Interviewer: The target is the bleomycin resistance protein from Rhodobacterales: MSAPDLSVLPVLRSPDLDGTQAFYETQLGFVPERVTPDYLILRRSGIELHFCPPDVRDGRATESSCYIRGGGIDALYDEFTARGVAGLRPFVHRPWGMFEFYLSDPWGVLLKFGRSDREGGAPQSLRG

The starting minibinder is: QLYDEKKVLKYMSKKEIKKLLKGYKDPKAAGRYLDAAVRNSTSPKQFRRDAKGYLKAYKASKKR

Backbone model:
């Protein structure tokens, strides 16, 4: 019997799914699945993001966001830093007990990455 | 206008921007990526890195 668990997956907006596919695939290392011309799935390391066009189709960026949690974010940050990924922001230590970093894509998506500061030591970029 | 001059010119001169956009067939569409880069930039170095990376991704999407 398959697992009965439910899960939640973000559906983000992009006015340019071809551009989104190219950016996430070539810069962020996601594997694309183009389901239809208007629906794109991007997967990496247990992350699964869905993209569709905004309700208003004027070509302008549409703000969307999601929060990605887990101890694996340190390795992603190091890789994104090594690649020089555009839109990447440095790790910060939040006063509420999280290490977090953000990545903004060209179409208005904000990816937030976080882990508890009790799940290991400070990320390498914050040691000093 | 091709980009939000009030925000973008804080980080890069018009001359530099013209050079950066020179290789794009639709500079108005390319200019929107400068707007995207400035949205979260806090320094000229960060803006330049983001703008160039965003434009590179845009150019790649047009070769499909």
């Amino acid at each position: 019997m398959s697992a009965p668990d439910l899960s939640v997956l973000p559906v983000l907006r992009s006015p340019d799914l071809d551009g989104t596919q190219a950016f996430y695939e070539t810069q962020l290392g996601f594997v694309p699945e183009r389901v239809t011309p208007d629906y794109l799935i991007l997967r990496r390391s247990g992350i699964e993001l869905h993209f569709c066009p905004p309700d208003v189709r004027d070509g302008r960026a549409t703000e969307s966001s999601c929060y990605i949690r887990g101890g694996g974010i340190d390795a992603l940050y190091d890789e994104f830093t090594a690649r020089g990924v555009a839109g990447l922001r440095p790790f910060v230590h939040r006063p509420w007990g999280m290490f977090e970093f953000y990545l903004s894509d060209p179409w208005g998506v904000l990816l937030k990455f976080g882990r508890s500061d009790r799940e290991g030591g400070a990320p390498q970029s914050l040691r000093g | 206008q091709l980009y939000d001059e009030k925000k973008v010119l804080k980080y890069m001169s018009k001359k530099e921007i013209k050079k950066l956009l020179k290789g794009y067939k639709d500079p108005k569409a390319a200019g929107r990526y400068l707007d995207a880069a400035v949205r979260n930039s806090t320094s000229p170095k960060q803006f330049r890195r983001d703008a160039k990376g965003y434009l590179k991704a845009y150019k790649a999407s047009k070769k499909r």

Designer: Every structure and outcome here is computed, and none comes from measurement.

Interviewer: The first mutant carries R49K, D50N and S61R. Binder D50 touches target A86, hydrogen-bonds to the G87 backbone and forms a salt bridge with R89. Binder R49 grazes target A86, and S61 grazes target D18, G19 and A22. What is the net effect on binding?

Designer: A large predicted loss, with no reliable pose. Removing the charge facing target R89 is a plausible cause. The starting design remains the template, the best design so far.

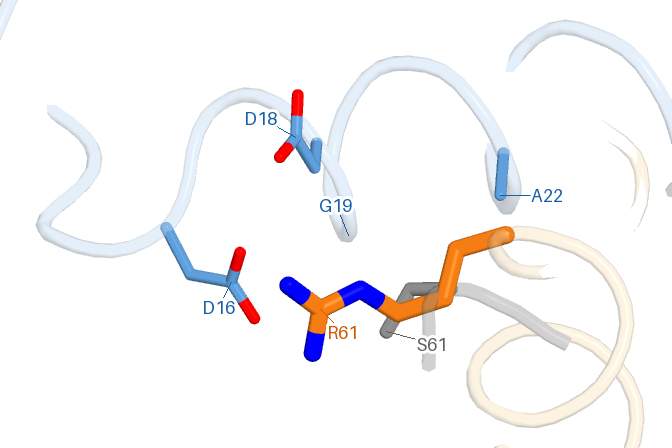
S61R near target D16, D18, G19 and A22, with the old side chain gray, the new one orange and target residues blue. Only one of the repeated predictions is pictured each time, with dashes for its possible hydrogen bonds; some don't hold up in repeat predictions, and the text doesn't count them.

Interviewer: Binder Q46 rests against target R89, the salt-bridge partner of D50. Would Q46F with D50V make a stronger or weaker binder?

Designer: Much weaker in the prediction, without a convincing placement. Two hydrophobic side chains probably make poor partners for that charged arginine.

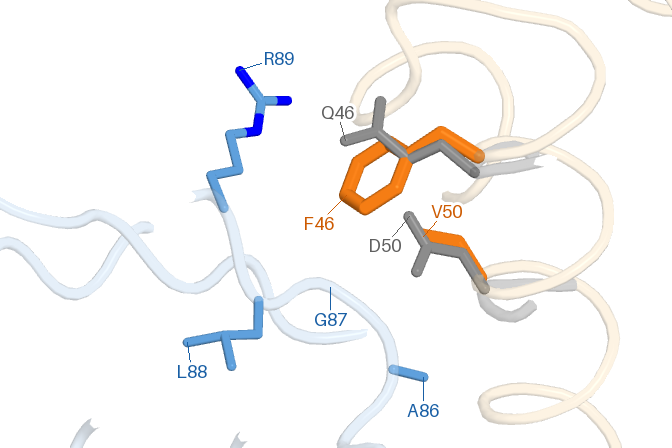
D50V and Q46F beside target A86, G87 and R89.

Interviewer: Binder Y33 lies against target P106 and W107, hydrogen-bonding to the latter, while A57 touches target F23. How would Y33N with A57L fare?

Designer: Likely far worse than the template, and no clear pose emerges. Asparagine may be too small to cover those two rings, or leucine may crowd target F23.

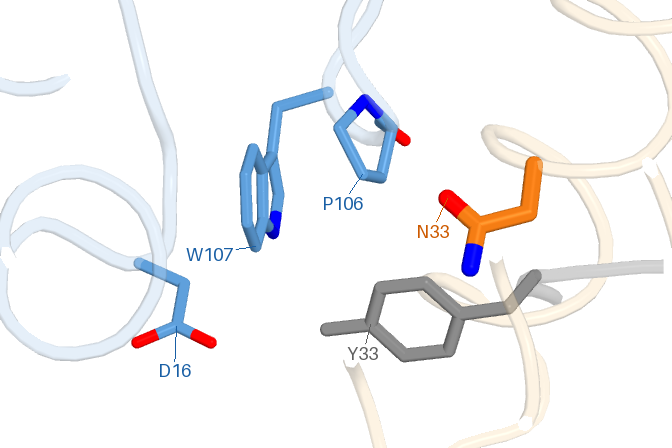
Y33N beside target P106 and W107.

Interviewer: D50N and S61R return, now with K63S, at a position lacking steady target contact. Does that improve, impair or maintain binding?

Designer: It likely impairs it. Binder N50 keeps target A86 and G87 but loses the salt bridge, and binder N40 and Q46 also lose contacts with target R89. The new R61 pairs with target D16 and touches D18 and G19, apparently too little to compensate.

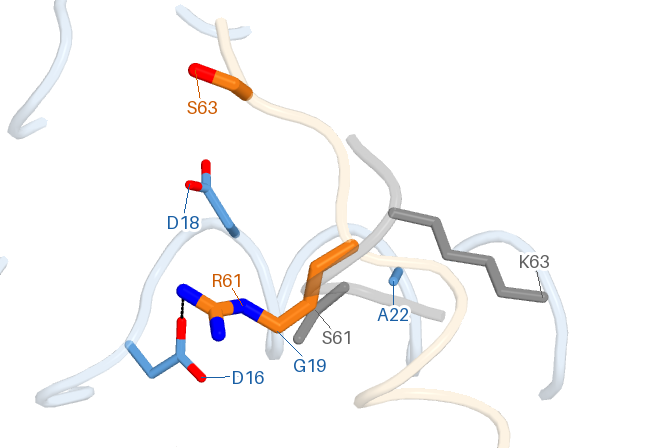
S61R and K63S with target D16, D18 and G19.

Interviewer: Next come N40I, Y54F and A57T. Binder N40 hydrogen-bonds to target S104 and, through its backbone, R89. Binder Y54 sits among target F23, A86, G87, D105 and P106 and bonds to the S104 backbone, while A57 touches target F23. How does affinity change?

Designer: Predicted affinity rises, and this becomes the template. I40 keeps the backbone bond and rests on target S104. F54 keeps most ring contacts without the hydrogen bond, and T57 reaches target G19, A22, F23 and W107. Binder R39 gains a hydrogen bond to the target's P106 backbone and Q46 one to target R89, while Y33 loses its bond to target W107. Nonpolar packing may outweigh the lost bonds, though no single mutation can take the credit.

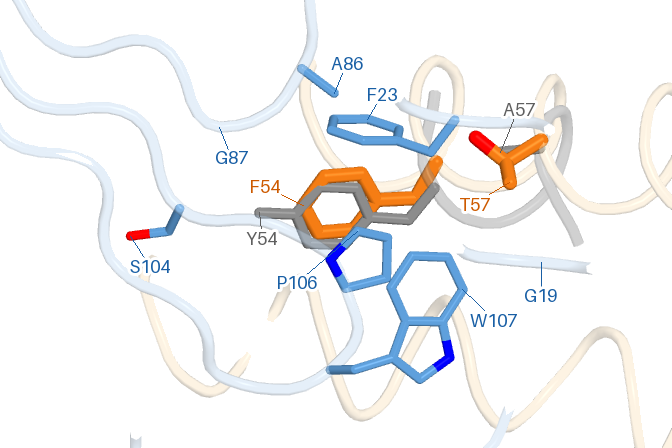
Y54F and A57T among target G19, F23, S104, P106 and W107.

Interviewer: Binder R39 now holds the target's P106 backbone, D50 pairs with target R89, and K56 brushes target Q27. Would I regret ordering R39Y, D50Y and K56Y together?

Designer: Probably; predicted binding gets much worse, with no dependable pose. Tyrosine cannot replace the salt bridge, and three bulky rings may fit poorly.

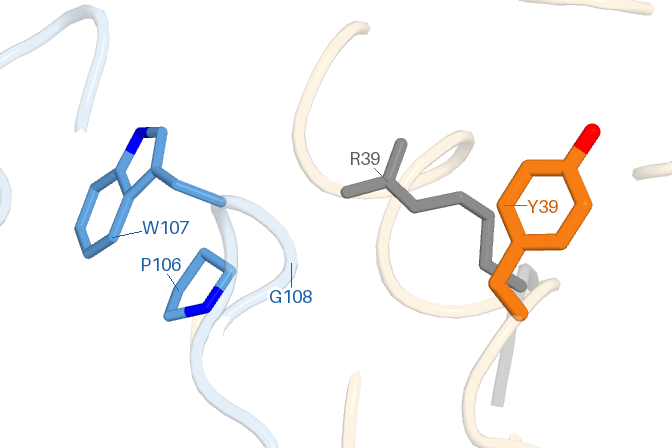
R39Y laid onto the template's pose, near target P106, W107 and G108.

Interviewer: Binder Y33 still covers target P106 and W107, and A60, in a loop, skims target A22 and T26. What is the net effect of Y33M with A60K?

Designer: A predicted gain, so both carry forward in the template. M33 covers the same two rings, and K60 has no steady partner. Binder Y58 gains hydrogen bonds to target D16 and W107, while T57 leaves target A22 and F23. Flexible methionine may let Y58 settle, but its effect isn't separated from the lysine's.

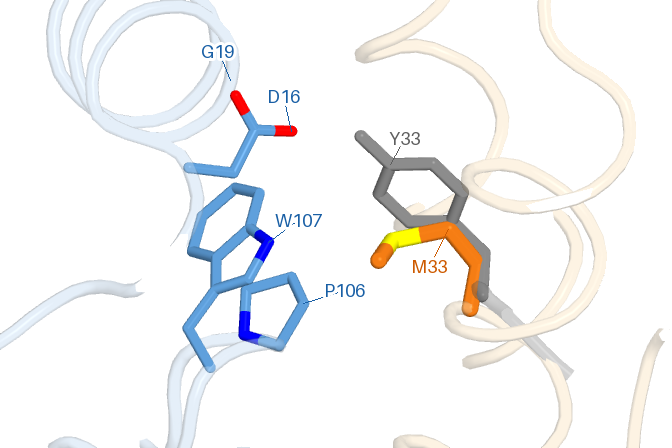
Y33M near target D16, P106 and W107.

Interviewer: Binder A51 has no steady partner, F54 sits among target F23, A86, G87, D105 and P106, and T57 touches target G19 and W107. Is a mutant with A51F, F54Y and T57A stronger or weaker?

Designer: Much weaker, as modelled, and the pose shifts. Y54 bonds to the target's S104 backbone but leaves F23, A57 touches only target F23, and F51 finds no lasting contact. Binder M33 also loses target W107. The two reversions may loosen the hold around that tryptophan.

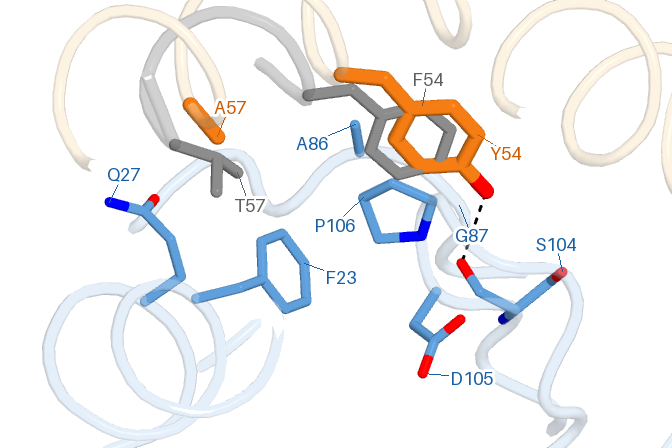
F54Y and T57A near target F23, S104 and P106.

Interviewer: Binder M33 and T57 both touch target W107. How would M33Y with T57A fare?

Designer: Likely far worse than the template. Y33 regains its hydrogen bond to target W107, but A57 trades target G19 and W107 for F23, and binder R39 and G53 lose their hydrogen bonds. Alanine may be too short to do threonine's job.

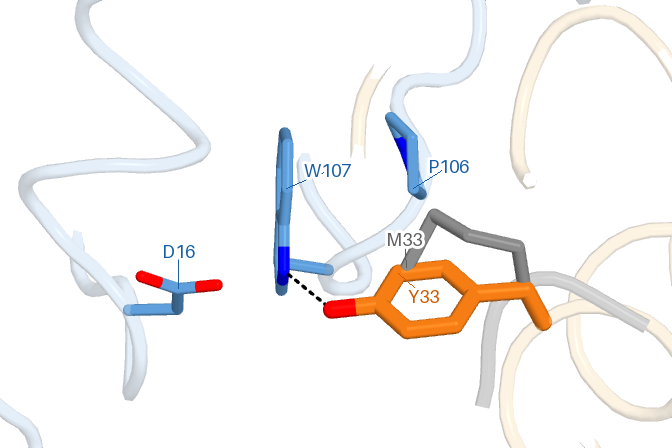
M33Y near target D16, P106 and W107.

Interviewer: Binder I40 contacts target R89 and S104, G53 bonds through its backbone to target Q27, and F54 lies by target F23 and P106. Do I40L, G53R and F54Y improve, impair or maintain binding?

Designer: They likely impair it severely, leaving no trustworthy pose. Arginine may not fit where glycine approaches the target, though the other mutations could contribute.

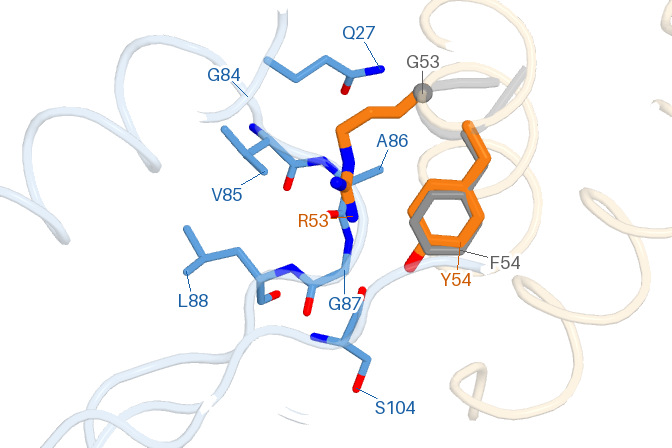
F54Y and G53R laid onto the template's pose, near target Q27, A86, G87 and S104.

Interviewer: Binder A36 and R39 both contact target P106, and G53 meets target Q27. How do A36G, R39V and G53S change affinity?

Designer: They are expected to lower it sharply, and the placement is uncertain. Glycine and valine may weaken helix 3 while stripping contacts from the target's proline.

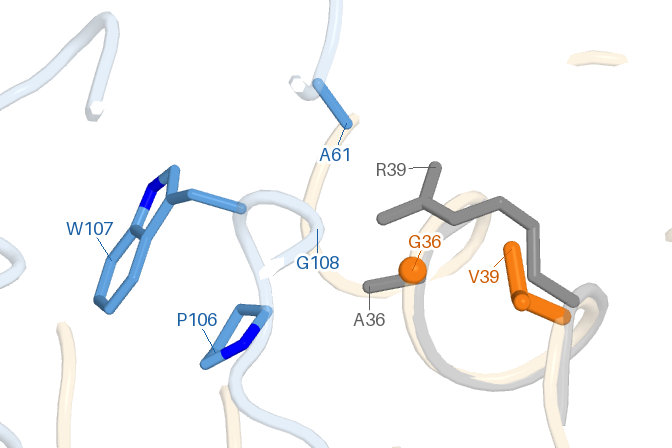
R39V and A36G laid onto the template's pose, near target A61, P106 and W107.

Interviewer: Binder R39 bonds to the target's P106 backbone, and F54 spans target F23 and P106. Would I regret ordering R39K with F54I?

Designer: Probably; computed binding is far worse, with no settled pose. Lysine keeps the charge and isoleucine the hydrophobicity, so reach or shape presumably matters at one or both positions.

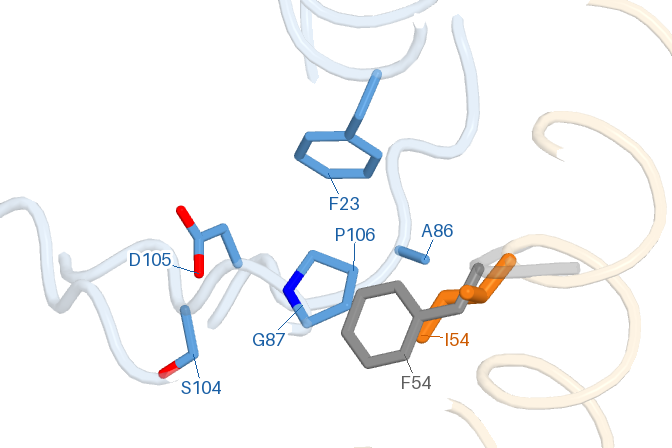
F54I laid onto the template's pose, among target F23, A86, G87 and P106.

Interviewer: Binder I40 rests on target R89 and S104, and T57 on target G19 and W107. What is the net effect of reverting both, with I40N and T57A?

Designer: A large predicted loss. N40 hydrogen-bonds to target R89 and the G87 backbone, and A57 touches target F23, but binder R39, Q46 and Y58 each lose a hydrogen bond. The branched side chains may help position those neighbours.

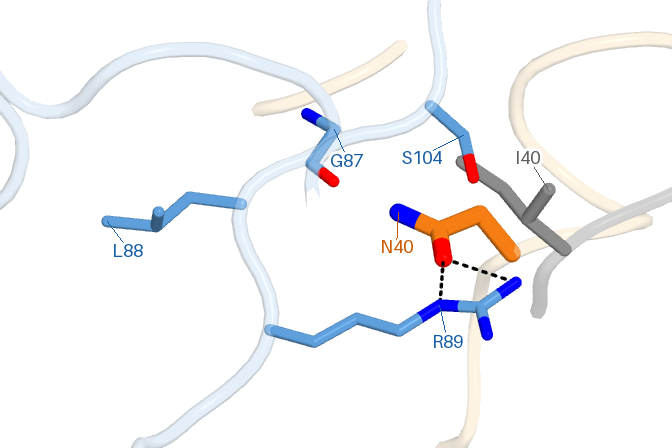
I40N beside target G87, R89 and S104.

Interviewer: Binder M33 and F54 both touch target P106, while Y58 bonds to target D16 and W107 and touches G19. Do M33F, F54Y and Y58F give a stronger or weaker binder?

Designer: A far weaker one, by prediction. F33 keeps methionine's partners, Y54 leaves target F23 and bonds to the S104 backbone, and F58 loses steady contact altogether. That suggests the hydroxyl anchors Y58, although its share of the loss is unknown.

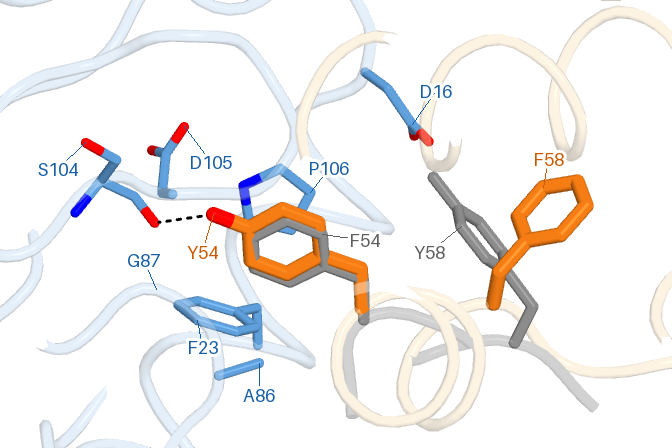
F54Y and Y58F with target D16, F23, S104 and P106.

Interviewer: Binder A36 touches target P106, as F54 does. How would A36F with F54Y fare?

Designer: Likely much worse than the template. F36 spreads over target S104, D105, P106 and G108, and Y54 adds its bond to the target's S104 backbone. Yet R39 loses its bond, and T57 swaps target G19 and W107 for A22 and F23. The added bulk may displace more useful contacts.

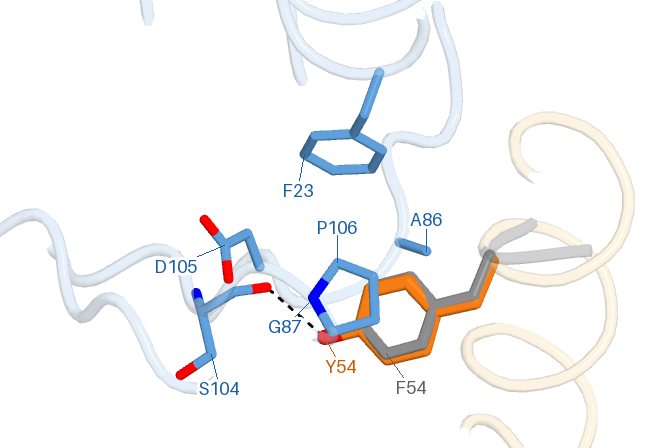
F54Y among target F23, A86, S104 and P106.

Interviewer: Binder D50 holds target G87 and R89, F54 lies by target F23 and P106, and T57 by target G19 and W107. Do D50N, F54Y and T57A improve, impair or maintain binding?

Designer: They likely impair it greatly. N50 keeps the bond to target G87, Y54 bonds to target S104, and A57 touches target F23. The salt bridge goes, along with hydrogen bonds from binder I40 and Q46 to target R89, so the charge may organize that whole cluster.

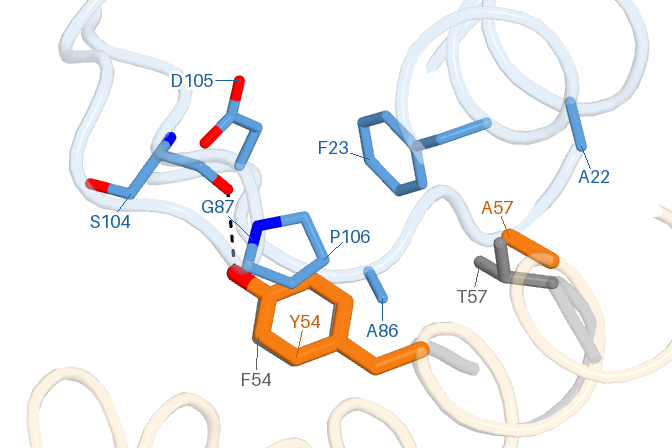
F54Y and T57A near target A22, F23, S104 and P106.

Interviewer: Binder S41, in a loop, grazes target R89. G53 bonds to target Q27, which binder K56 only brushes. How do S41E, G53A and K56L change affinity?

Designer: Predicted affinity falls steeply, and no credible pose remains. Position 53 may lack room for even a methyl group, but there are no contacts to confirm that.

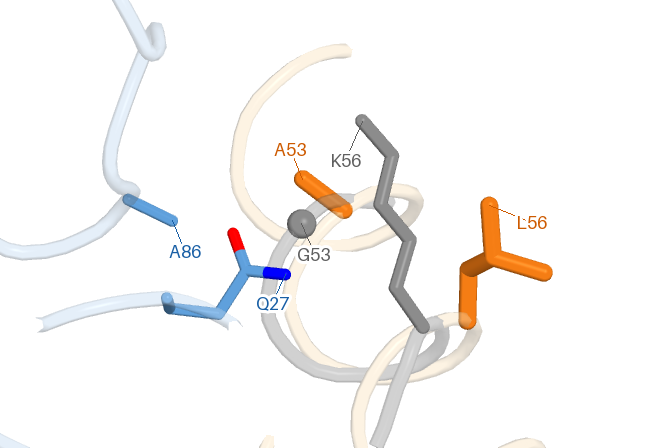
G53A and K56L near target Q27 and A86.

Interviewer: Binder S41 only skims target R89, whereas D50 forms the salt bridge with it. Would I regret ordering S41L with D50A?

Designer: Probably; modelled binding gets far worse, with no reliable placement. Alanine's side chain can neither pair with target R89 nor bond to G87, which fits the losses in every mutant that replaces D50.

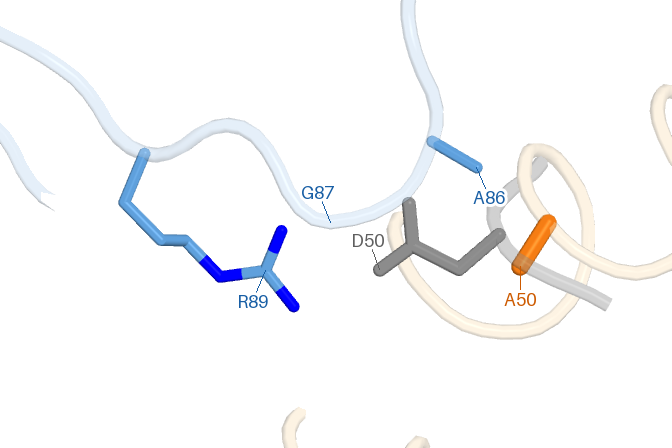
D50A laid onto the template's pose, beside target A86, G87 and R89.

Interviewer: Which design is best overall?

Designer: The template carrying N40I, Y54F, A57T, Y33M and A60K. It is predicted to bind far better than the start, with a confidently modelled interface: QLYDEKKVLKYMSKKEIKKLLKGYKDPKAAGRMLDAAVRISTSPKQFRRDAKGFLKTYKKSKKR

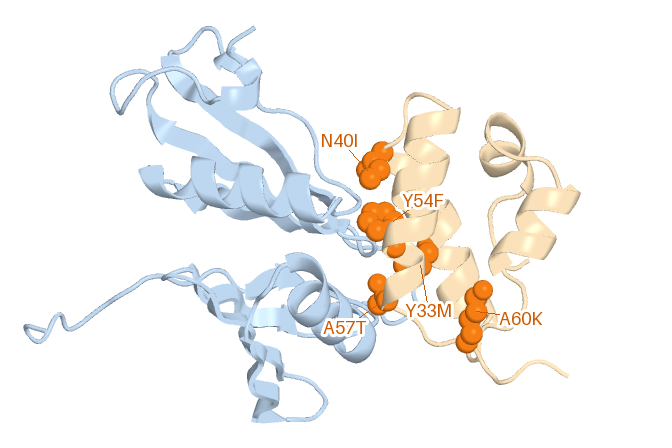
The final complex, with the target pale blue, the binder pale orange and side chains that differ from the start as orange spheres.

Interviewer: What does this target want from a binder?

Designer: On binder helix 3, the predictions favor modest nonpolar side chains: M33 on target P106 and W107, a small A36 on target P106, and I40 on target R89 and S104. Binder R39 adds a hydrogen bond to the target's P106 backbone.

On helix 4, they favor acidic D50 and polar Q46 facing target R89, glycine at 53 beside target Q27, phenylalanine at 54 between target F23 and P106, and threonine at 57 against target G19 and W107. Just beyond, binder Y58 offers its hydroxyl to target D16 and W107.

They disfavor mutants that neutralize D50, enlarge G53, or replace F54 or T57, even when new hydrogen bonds appear. Since the mutations all come in combinations, each single-position preference remains an inference.